The binder covers a mostly helical surface of a DUF4376 domain-containing protein from Oceanospirillales, where nonpolar side chains lie among charged and polar ones. The binder is a nanobody, whose framework carries three binding loops, CDR1 to CDR3. Every structure here, and whether each edit helps or harms binding, comes from computation and has not been checked by measurement.

Target sequence: MPSLQPYDALAQQQADRGDINAARDRMEIAPIQVGGYLVDCDPKSEIRMVNALQVFDTIAPSGTLDWTMADNSVVALTREQLESIYNDMLPARAIRSAQLHARATEIKGRLPGVTMRDIEPENWA

Starting nanobody: QVQLVESGGGLVQAGGSLRLSCAASGSTFSYYGMGWYRQAPGKQRELVAAIIFKGKIYYADSVKGRFTLSRDNAKNTVYLQMNSLKPEDTAVYYCNVLAFPDYWGQGTQVTVSS

Co-folded model of the target and the binder:
Amino acid sequence: MPSLQPYDALAQQQADRGDINAARDRMEIAPIQVGGYLVDCDPKSEIRMVNALQVFDTIAPSGTLDWTMADNSVVALTREQLESIYNDMLPARAIRSAQLHARATEIKGRLPGVTMRDIEPENWA
Amino acid sequence: QVQLVESGGGLVQAGGSLRLSCAASGSTFSYYGMGWYRQAPGKQRELVAAIIFKGKIYYADSVKGRFTLSRDNAKNTVYLQMNSLKPEDTAVYYCNVLAFPDYWGQGTQVTVSS
């Protein structure tokens, strides 16, 4: 029965080790702001960036390649711009991932007292 | 599957030097890079230095000019030369990949006394 306060179903659900890992993994691949762009940085997007850089002259003979950003904007990028985005993304993503893994270990240390609310992105830090 | 083994930590006085080693077995990390992280008690883990795309080197601002990252491909080993060490460099240092590191070892303790 709902009260005058919103019922928080997530606060009533226990999280297990798998739930914590899944939340961590989801946050690890979230888009990242680099070079004035919101960039997809999941493994598939990374492979596409590396492949595009390796064969840039073949697939972009005009000197630019249209790149779809995480906010769905399309930007014409030179090789140098795409490389700069990738080289800025790598350390930024690595720092975020390292912090997420350390935090996940801390949260797992609180089991079994962790709820699904506790592992929402806004509560992860 | 790649295993990374950190070594070279120890106790050193301020202004001194240490050289950390990260030996990899199995495969290389040339596609996704690898680097050195550190974590002091009560602080967040931070990336200190890393080899990124096309062999460029990233350094955290706090270590630029004092730390040098290098690679010995024949030994499949990455080194972190740490010079002009300060007490604030005291931490556990970890070697890991940049792309989605799944496992964190024990690291190697660096302690810089004043």
């Amino acid at each position: 029965m709902p009260s005058l306060q919103p019922y928080d179903a997530l606060a009533q659900q226990q999280a297990d080790r798998g739930d914590i890992n899944a939340a961590r993994d989801r946050m690890e691949i979230a888009p990242i702001q680099v070079g004035g762009y919101l960039v997809d940085c999941d493994p598939k997007s990374e492979i596409r960036m590396v492949n595009a850089l390796q064969v840039f002259d073949t697939i972009a003979p005009s000197g630019t390649l249209d790149w779809t950003m995480a906010d769905n904007s399309v930007v014409a990028l030179t090789r140098e711009q795409l490389e700069s985005i990738y080289n800025d993304m790598l350390p930024a993503r690595a720092i975020r991932s390292a912090q997420l893994h350390a935090r996940a270990t801390e949260i797992k240390g609180r089991l079994p007292g962790v709820t699904m609310r506790d592992i929402e992105p806004e509560n992860w830090a | 599957q790649v295993q990374l083994v950190e070594s070279g930590g120890g106790l050193v006085q301020a202004g001194g030097s240490l050289r950390l080693s990260c030996a990899a077995s199995g495969s290389t990390f040339s596609y996704y890079g690898m680097g050195w992280y550190r974590q002091a008690p009560g602080k967040q883990r931070e990336l200190v230095a890393a080899i990124i795309f096309k062999g460029k080197i990233y350094y955290a601002d706090s270590v630029k000019g004092r730390f040098t990252l290098s690679r010995d491909n024949a030994k499949n080993t990455v080194y972190l030369q740490m010079n002009s060490l300060k007490p604030e460099d005291t931490a556990v240092y970890y070697c890991n990949v940049l792309a989605f590191p799944d496992y964190w070892g024990q690291g190697t303790q660096v302690t810089v006394s004043s």

Numbering is sequential along each chain and follows no antibody scheme. Edited residues always belong to the binder. Each mutant is made from, and compared with, the best sequence so far, called the working design.

## Mutant 1: positions 98 and 100

Two CDR3 edits come together, leucine 98 to phenylalanine and phenylalanine 100 to tyrosine. Leu98 rests on target Ala94, and Phe100 nestles among target Glu28, Ile29, Pro43 and Arg93. The mutant comes out far behind in the prediction and has no reliable bound structure. Both edits add bulk, so crowding is plausible, but neither can be singled out.

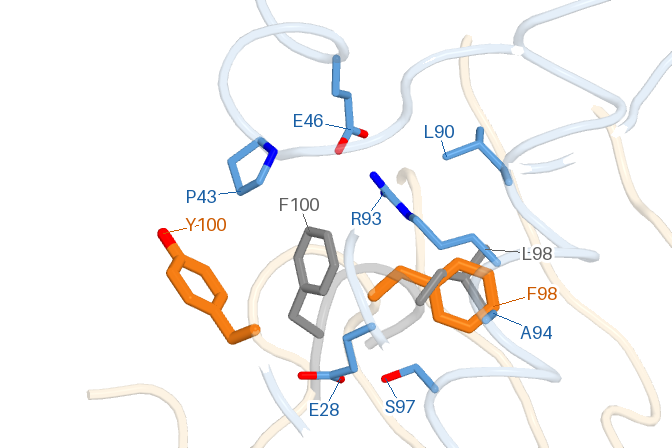
Leucine 98 to phenylalanine and phenylalanine 100 to tyrosine, overlaid on the earlier pose, with old side chains gray, new ones orange, and target residues including Pro43, Arg93 and Ala94 blue. Here and below, any dashes link polar atoms that lie close in one sampled model; a bond that most other predictions lack is treated as absent in the text.

## Mutant 2: positions 53 and 101

Phenylalanine 53 to arginine in CDR2 accompanies proline 101 to isoleucine in CDR3. Phe53 lies against target Leu53, Glu83 and Tyr86 and has a backbone hydrogen bond to Asn87; Pro101 has one to target His101. Predicted binding is far worse, and the binder's placement becomes uncertain. A charge may suit the ring's largely nonpolar surroundings poorly, though losing proline could also be responsible.

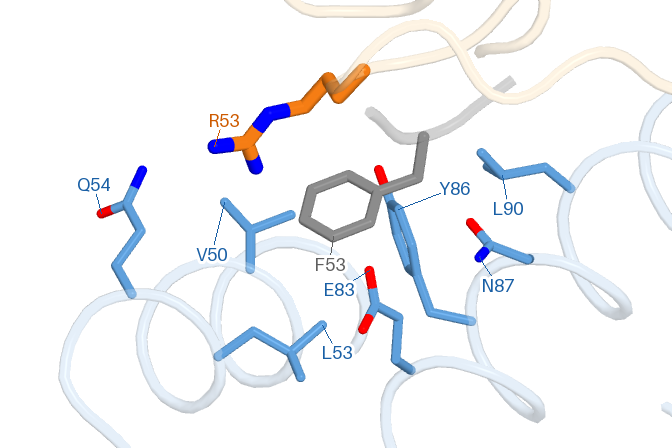
Phenylalanine 53 to arginine, near target Leu53, Glu83 and Tyr86.

## Mutant 3: position 98

Leucine 98 to glutamine alters the side chain touching target Ala94. By the score this mutant is greatly inferior, and no dependable complex emerges. Glutamine is about leucine's size, so the likely cost is burying a polar amide against a methyl group that cannot hydrogen-bond.

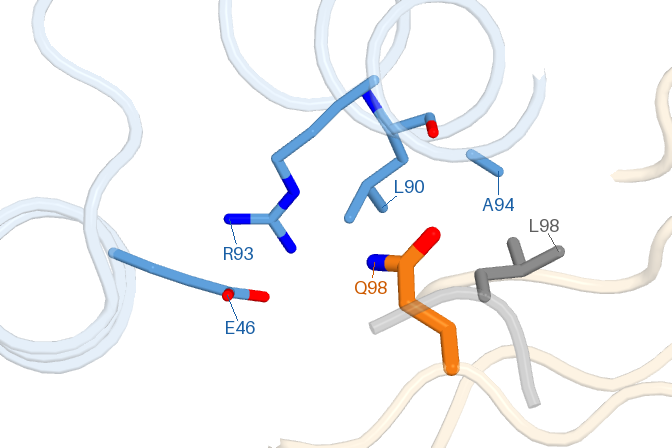
Leucine 98 to glutamine, overlaid on the earlier pose near target Leu90 and Ala94.

## Mutant 4: position 56

Lysine 56 to proline changes a CDR2 residue that only grazes target Glu83 and Asn87. The mutant is predicted to bind much worse and cannot be placed reliably. Such light contacts hardly explain this; proline, which restricts the backbone and lacks an amide hydrogen, may distort the loop.

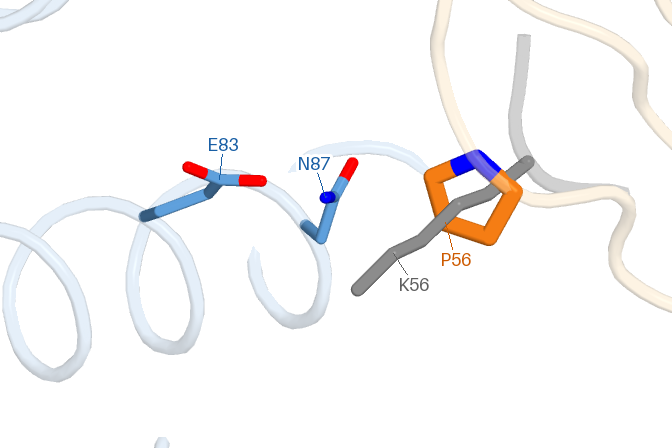
Lysine 56 to proline, overlaid on the earlier pose beside target Glu83 and Asn87.

## Mutant 5: position 100

Phenylalanine 100 to isoleucine replaces the ring lying among target Glu28, Ile29, Pro43 and Arg93. The prediction puts this mutant far behind, without a trustworthy bound arrangement. Isoleucine is also hydrophobic, but its shorter, branched shape probably cannot span these residues as a flat ring does.

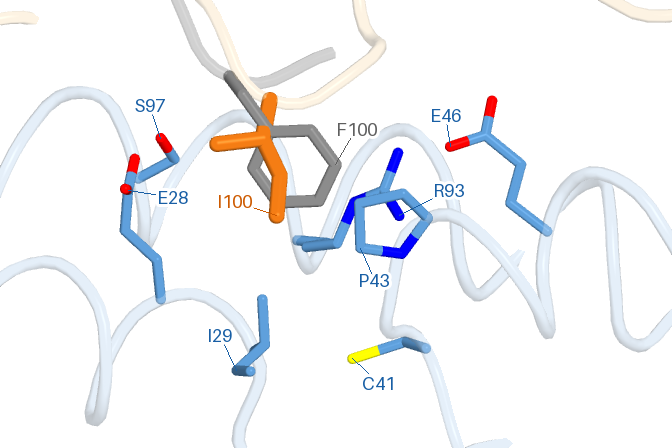
Phenylalanine 100 to isoleucine, among target Glu28, Ile29, Pro43 and Arg93.

## Mutant 6: position 101

The edit is proline 101 to lysine, where the backbone hydrogen-bonds to target His101. The result is far inferior by the score, with its contacts unresolved. Lysine could in principle make the same backbone bond, so proline's value may lie in holding CDR3 in shape.

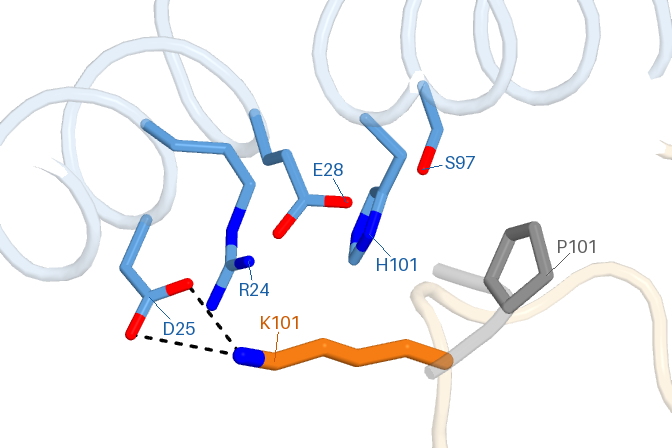
Proline 101 to lysine, near target Glu28, Ser97 and His101.

## Mutant 7: positions 54 and 99

Lysine 54 to arginine in CDR2 is paired with alanine 99 to asparagine in CDR3. Lys54 lies against target Glu83 and forms a salt bridge with it, while Ala99 just brushes target Glu46 and Arg93. This mutant comes out ahead in the prediction, and both edits enter the working design.

Arg54 keeps the salt bridge, though not the packing, and Asn99 remains a marginal contact. Elsewhere, binder Tyr32 gains a hydrogen bond and packing with target Tyr86, and binder Pro101 meets target Ser97. The benefit may come from the loops settling differently, but it cannot be assigned to either edit.

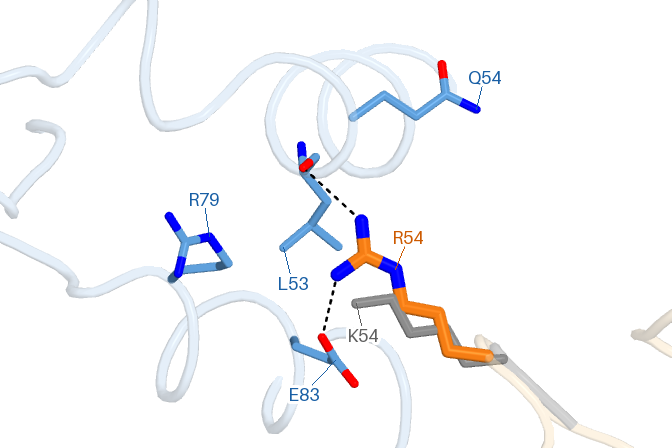
Lysine 54 to arginine, near target Arg79 and Glu83.

## Mutant 8: position 98

Leucine 98 to glycine removes the side chain resting on target Ala94. Binding is predicted to be far worse, and the complex is poorly defined. Glycine probably leaves a gap in the nonpolar contact and may loosen the loop.

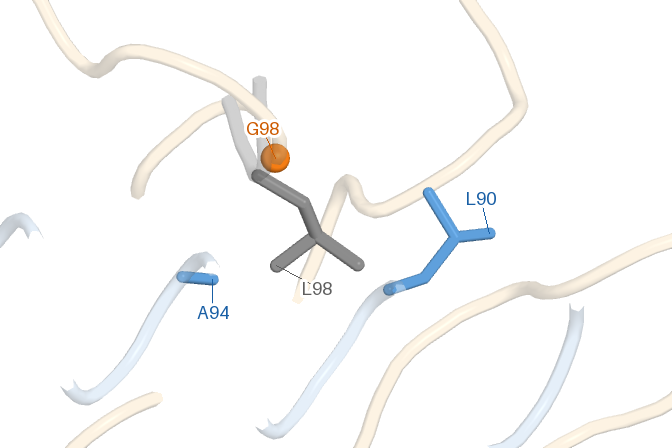
Leucine 98 to glycine, beside target Leu90 and Ala94.

## Mutant 9: position 52

Isoleucine 52 to leucine moves a branch in a CDR2 side chain that touches target Asn87 and Leu90. The mutant is superior by the score and becomes the working design.

Leu52 keeps both contacts and also reaches target Pro91, while binder Lys56 settles against target Asn87. In exchange, the binder's framework residues Tyr37, Gln44 and Arg45 lose their packing against target Ala94, Gln99 and Ala98, respectively, and binder Arg54 approaches the similarly charged target Arg79. A closer CDR2 fit seems to outweigh these costs.

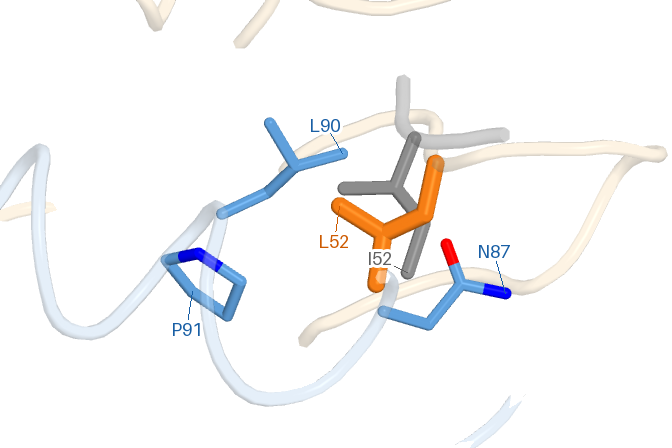
Isoleucine 52 to leucine, near target Asn87, Leu90 and Pro91.

## Mutant 10: position 54

Arginine 54 to threonine replaces a residue that pairs with target Glu83 and sits near target Arg79. The mutant falls far behind in the prediction, with no reliable placement. Any relief from repulsion apparently counts for less than the salt bridge, which short, neutral threonine cannot form.

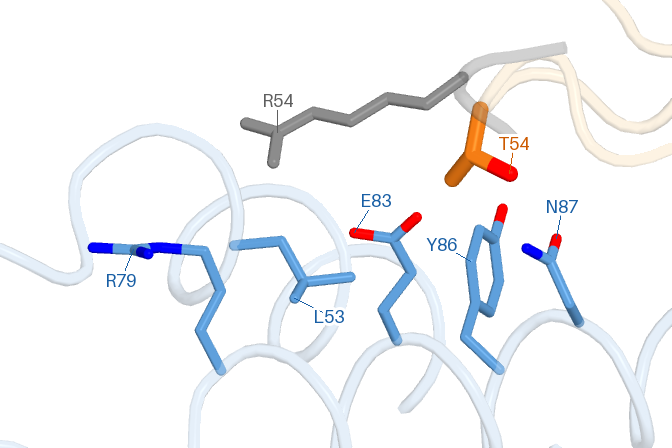
Arginine 54 to threonine, overlaid on the earlier pose near target Arg79 and Glu83.

## Mutant 11: positions 32 and 98

Tyrosine 32 to asparagine in CDR1 joins leucine 98 to glycine. Tyr32 leans on and hydrogen-bonds to target Tyr86, and Leu98 now touches target Leu90 as well as Ala94. The pair is predicted to bind far worse and yields no convincing complex. The glycine edit alone was very costly earlier, so the effect of Asn32 remains unknown.

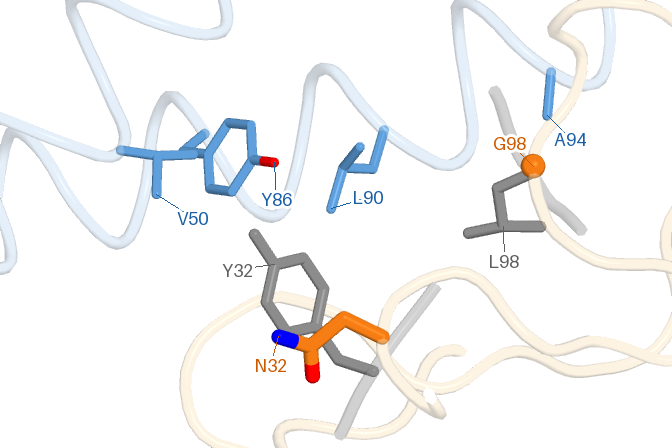
Tyrosine 32 to asparagine and leucine 98 to glycine, overlaid on the earlier pose near target Tyr86, Leu90 and Ala94.

## Mutant 12: positions 58 and 98

Here the edits are tyrosine 58 to leucine in CDR2 and leucine 98 to proline. Tyr58 covers target Pro91, and Leu98 meets target Leu90 and Ala94. By the score the mutant is far inferior, and its position on the target is uncertain. Losing the ring, constraining CDR3 with proline, or both could account for this.

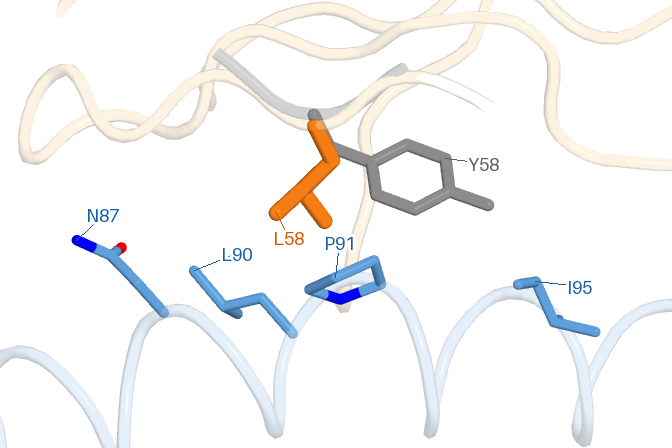
Tyrosine 58 to leucine, overlaid on the earlier pose near target Pro91 and Ile95.

## Mutant 13: position 58

Tyrosine 58 to phenylalanine takes the hydroxyl off the ring over target Pro91. The mutant comes out about level in the prediction, and the working design keeps tyrosine. Phe58 makes the same contact, suggesting that the ring does the work, as is common where aromatic residues face proline.

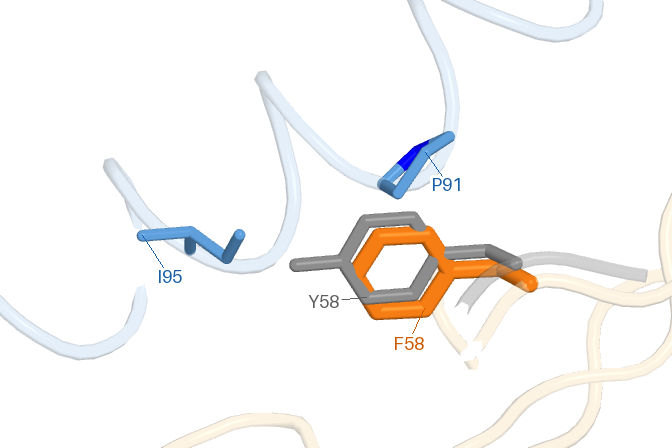
Tyrosine 58 to phenylalanine, beside target Pro91 and Ile95.

## Mutant 14: position 58

Tyrosine 58 to lysine exchanges the ring on target Pro91 for a flexible, charged chain. Predicted binding is much worse. Lys58 forms a salt bridge with target Asp88, and binder Gln44, Pro101 and Trp104 gain packing. However, position 58 leaves Pro91, and binder Leu52 loses target Leu90. The new contacts probably cannot repay that lost nonpolar fit.

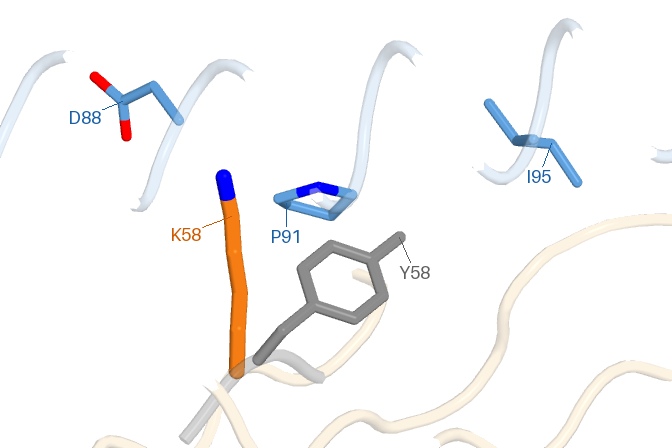
Tyrosine 58 to lysine, near target Asp88, Pro91 and Ile95.

## Mutant 15: position 98

Leucine 98 to methionine lengthens the side chain against target Leu90 and Ala94. This mutant is inferior by the score, though the drop is smaller than for the other edits here. Met98 retains both contacts and adds target Pro91, so the contacts do not explain the loss. Ordering a more flexible chain may carry a cost.

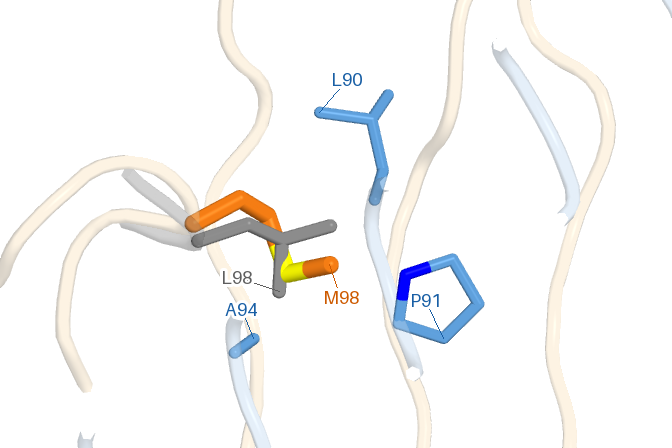
Leucine 98 to methionine, near target Leu90, Pro91 and Ala94.

## Mutant 16: positions 54 and 100

Arginine 54 to histidine comes with phenylalanine 100 to tryptophan. Arg54 bridges to target Glu83, and Phe100 contacts target Glu28, Ile29, Pro43 and Arg93. The prediction leaves this mutant far behind, lacking a dependable bound structure. Mostly neutral histidine may forfeit the salt bridge and tryptophan may be too large, but their effects cannot be separated.

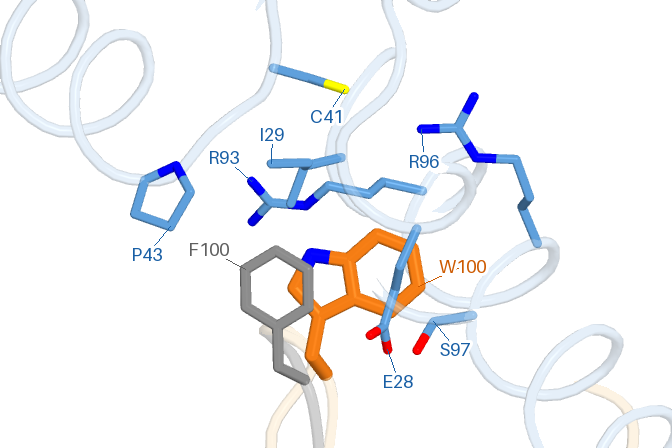
Phenylalanine 100 to tryptophan, overlaid on the earlier pose among target Glu28, Ile29, Pro43 and Arg93.

## Mutant 17: positions 56 and 58

Lysine 56 to glutamine is combined with tyrosine 58 to phenylalanine. Lys56 lies along target Asn87, and Tyr58 on target Pro91. The mutant is predicted to bind far worse.

Gln56 hydrogen-bonds to Asn87, and Phe58 stays on Pro91. Binder Phe53 gains target Val50 and binder Arg54 no longer sits near target Arg79, but binder Tyr32 loses its packing against target Tyr86. Since Phe58 alone made little difference, suspicion falls on Gln56 or the combination, although these contacts scarcely explain so large a drop.

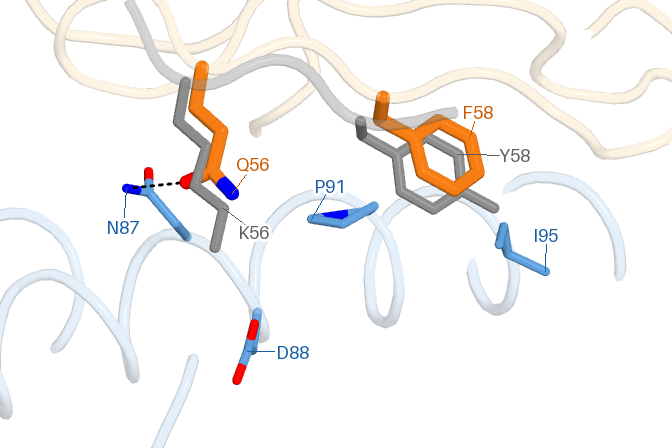
Lysine 56 to glutamine and tyrosine 58 to phenylalanine, near target Asn87 and Pro91.

## Mutant 18: position 54

Arginine 54 to serine puts a small polar residue in place of target Glu83's salt-bridge partner. The mutant is greatly inferior by the score, and no clear binding mode remains. As with threonine, the likely problem is a lack of reach and positive charge.

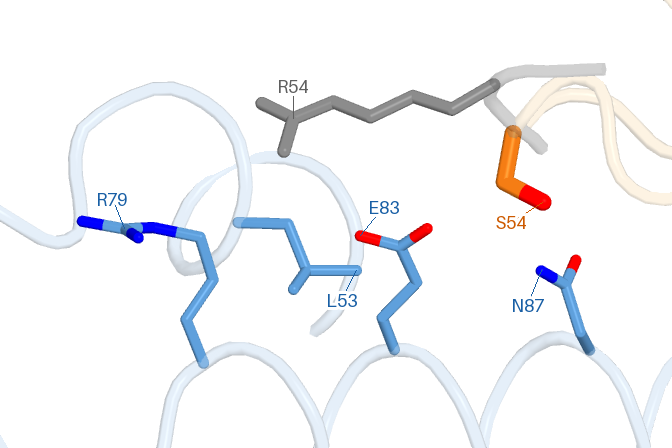
Arginine 54 to serine, overlaid on the earlier pose near target Arg79 and Glu83.

## Mutant 19: position 52

Leucine 52 to tryptophan enlarges the side chain touching target Asn87, Leu90 and Pro91. In the prediction it comes out far behind. Trp52 keeps those contacts and adds a hydrogen bond to Asn87, while binder Phe100 gains target Asp42. Yet binder Phe53 loses its backbone bond to Asn87 and its contact with target Glu83, and binder Tyr32 no longer packs against target Tyr86. The bulky ring probably displaces its neighbours.

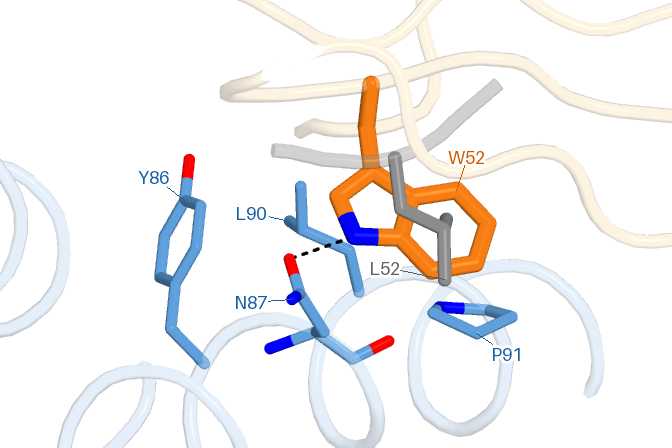
Leucine 52 to tryptophan, near target Tyr86, Asn87, Leu90 and Pro91.

## The resulting design

The best design overall is mutant 9, which is predicted to bind better than the start and has a confidently modelled interface. It carries isoleucine 52 to leucine, lysine 54 to arginine and alanine 99 to asparagine.

Final sequence: QVQLVESGGGLVQAGGSLRLSCAASGSTFSYYGMGWYRQAPGKQRELVAAILFRGKIYYADSVKGRFTLSRDNAKNTVYLQMNSLKPEDTAVYYCNVLNFPDYWGQGTQVTVSS

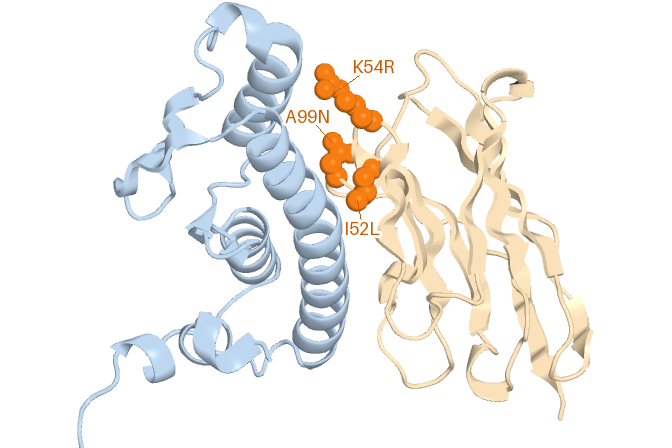
The whole final complex, with the target pale blue, the binder pale orange and side chains that differ from the start as orange spheres.

## What this target wants

The predictions favor closely fitted nonpolar side chains along the target helix bearing Leu90, Pro91 and Ala94. In the binder, that means leucine at 52 and 98 and tyrosine or phenylalanine at 58, supported by framework Leu47 against target Pro91 and Ile95. Binder Phe100 supplies a flat ring between target Ile29, Pro43 and Arg93, and proline is favored beside it at 101.

Toward target Glu83, the predictions favor a long, positively charged side chain at binder position 54. Binder Tyr32 and Phe53 meet target Tyr86 and are reasonable to retain, although neither was edited alone, and lysine remains the preferred residue at 56 beside target Asn87.

The predictions argue against short, neutral residues at 54, proline at 56, a polar or missing side chain at 98, tryptophan at 52, and trading the rings at 58 and 100 for lysine and isoleucine. They favor preserving the existing packing over adding a hydrogen bond or salt bridge at its expense.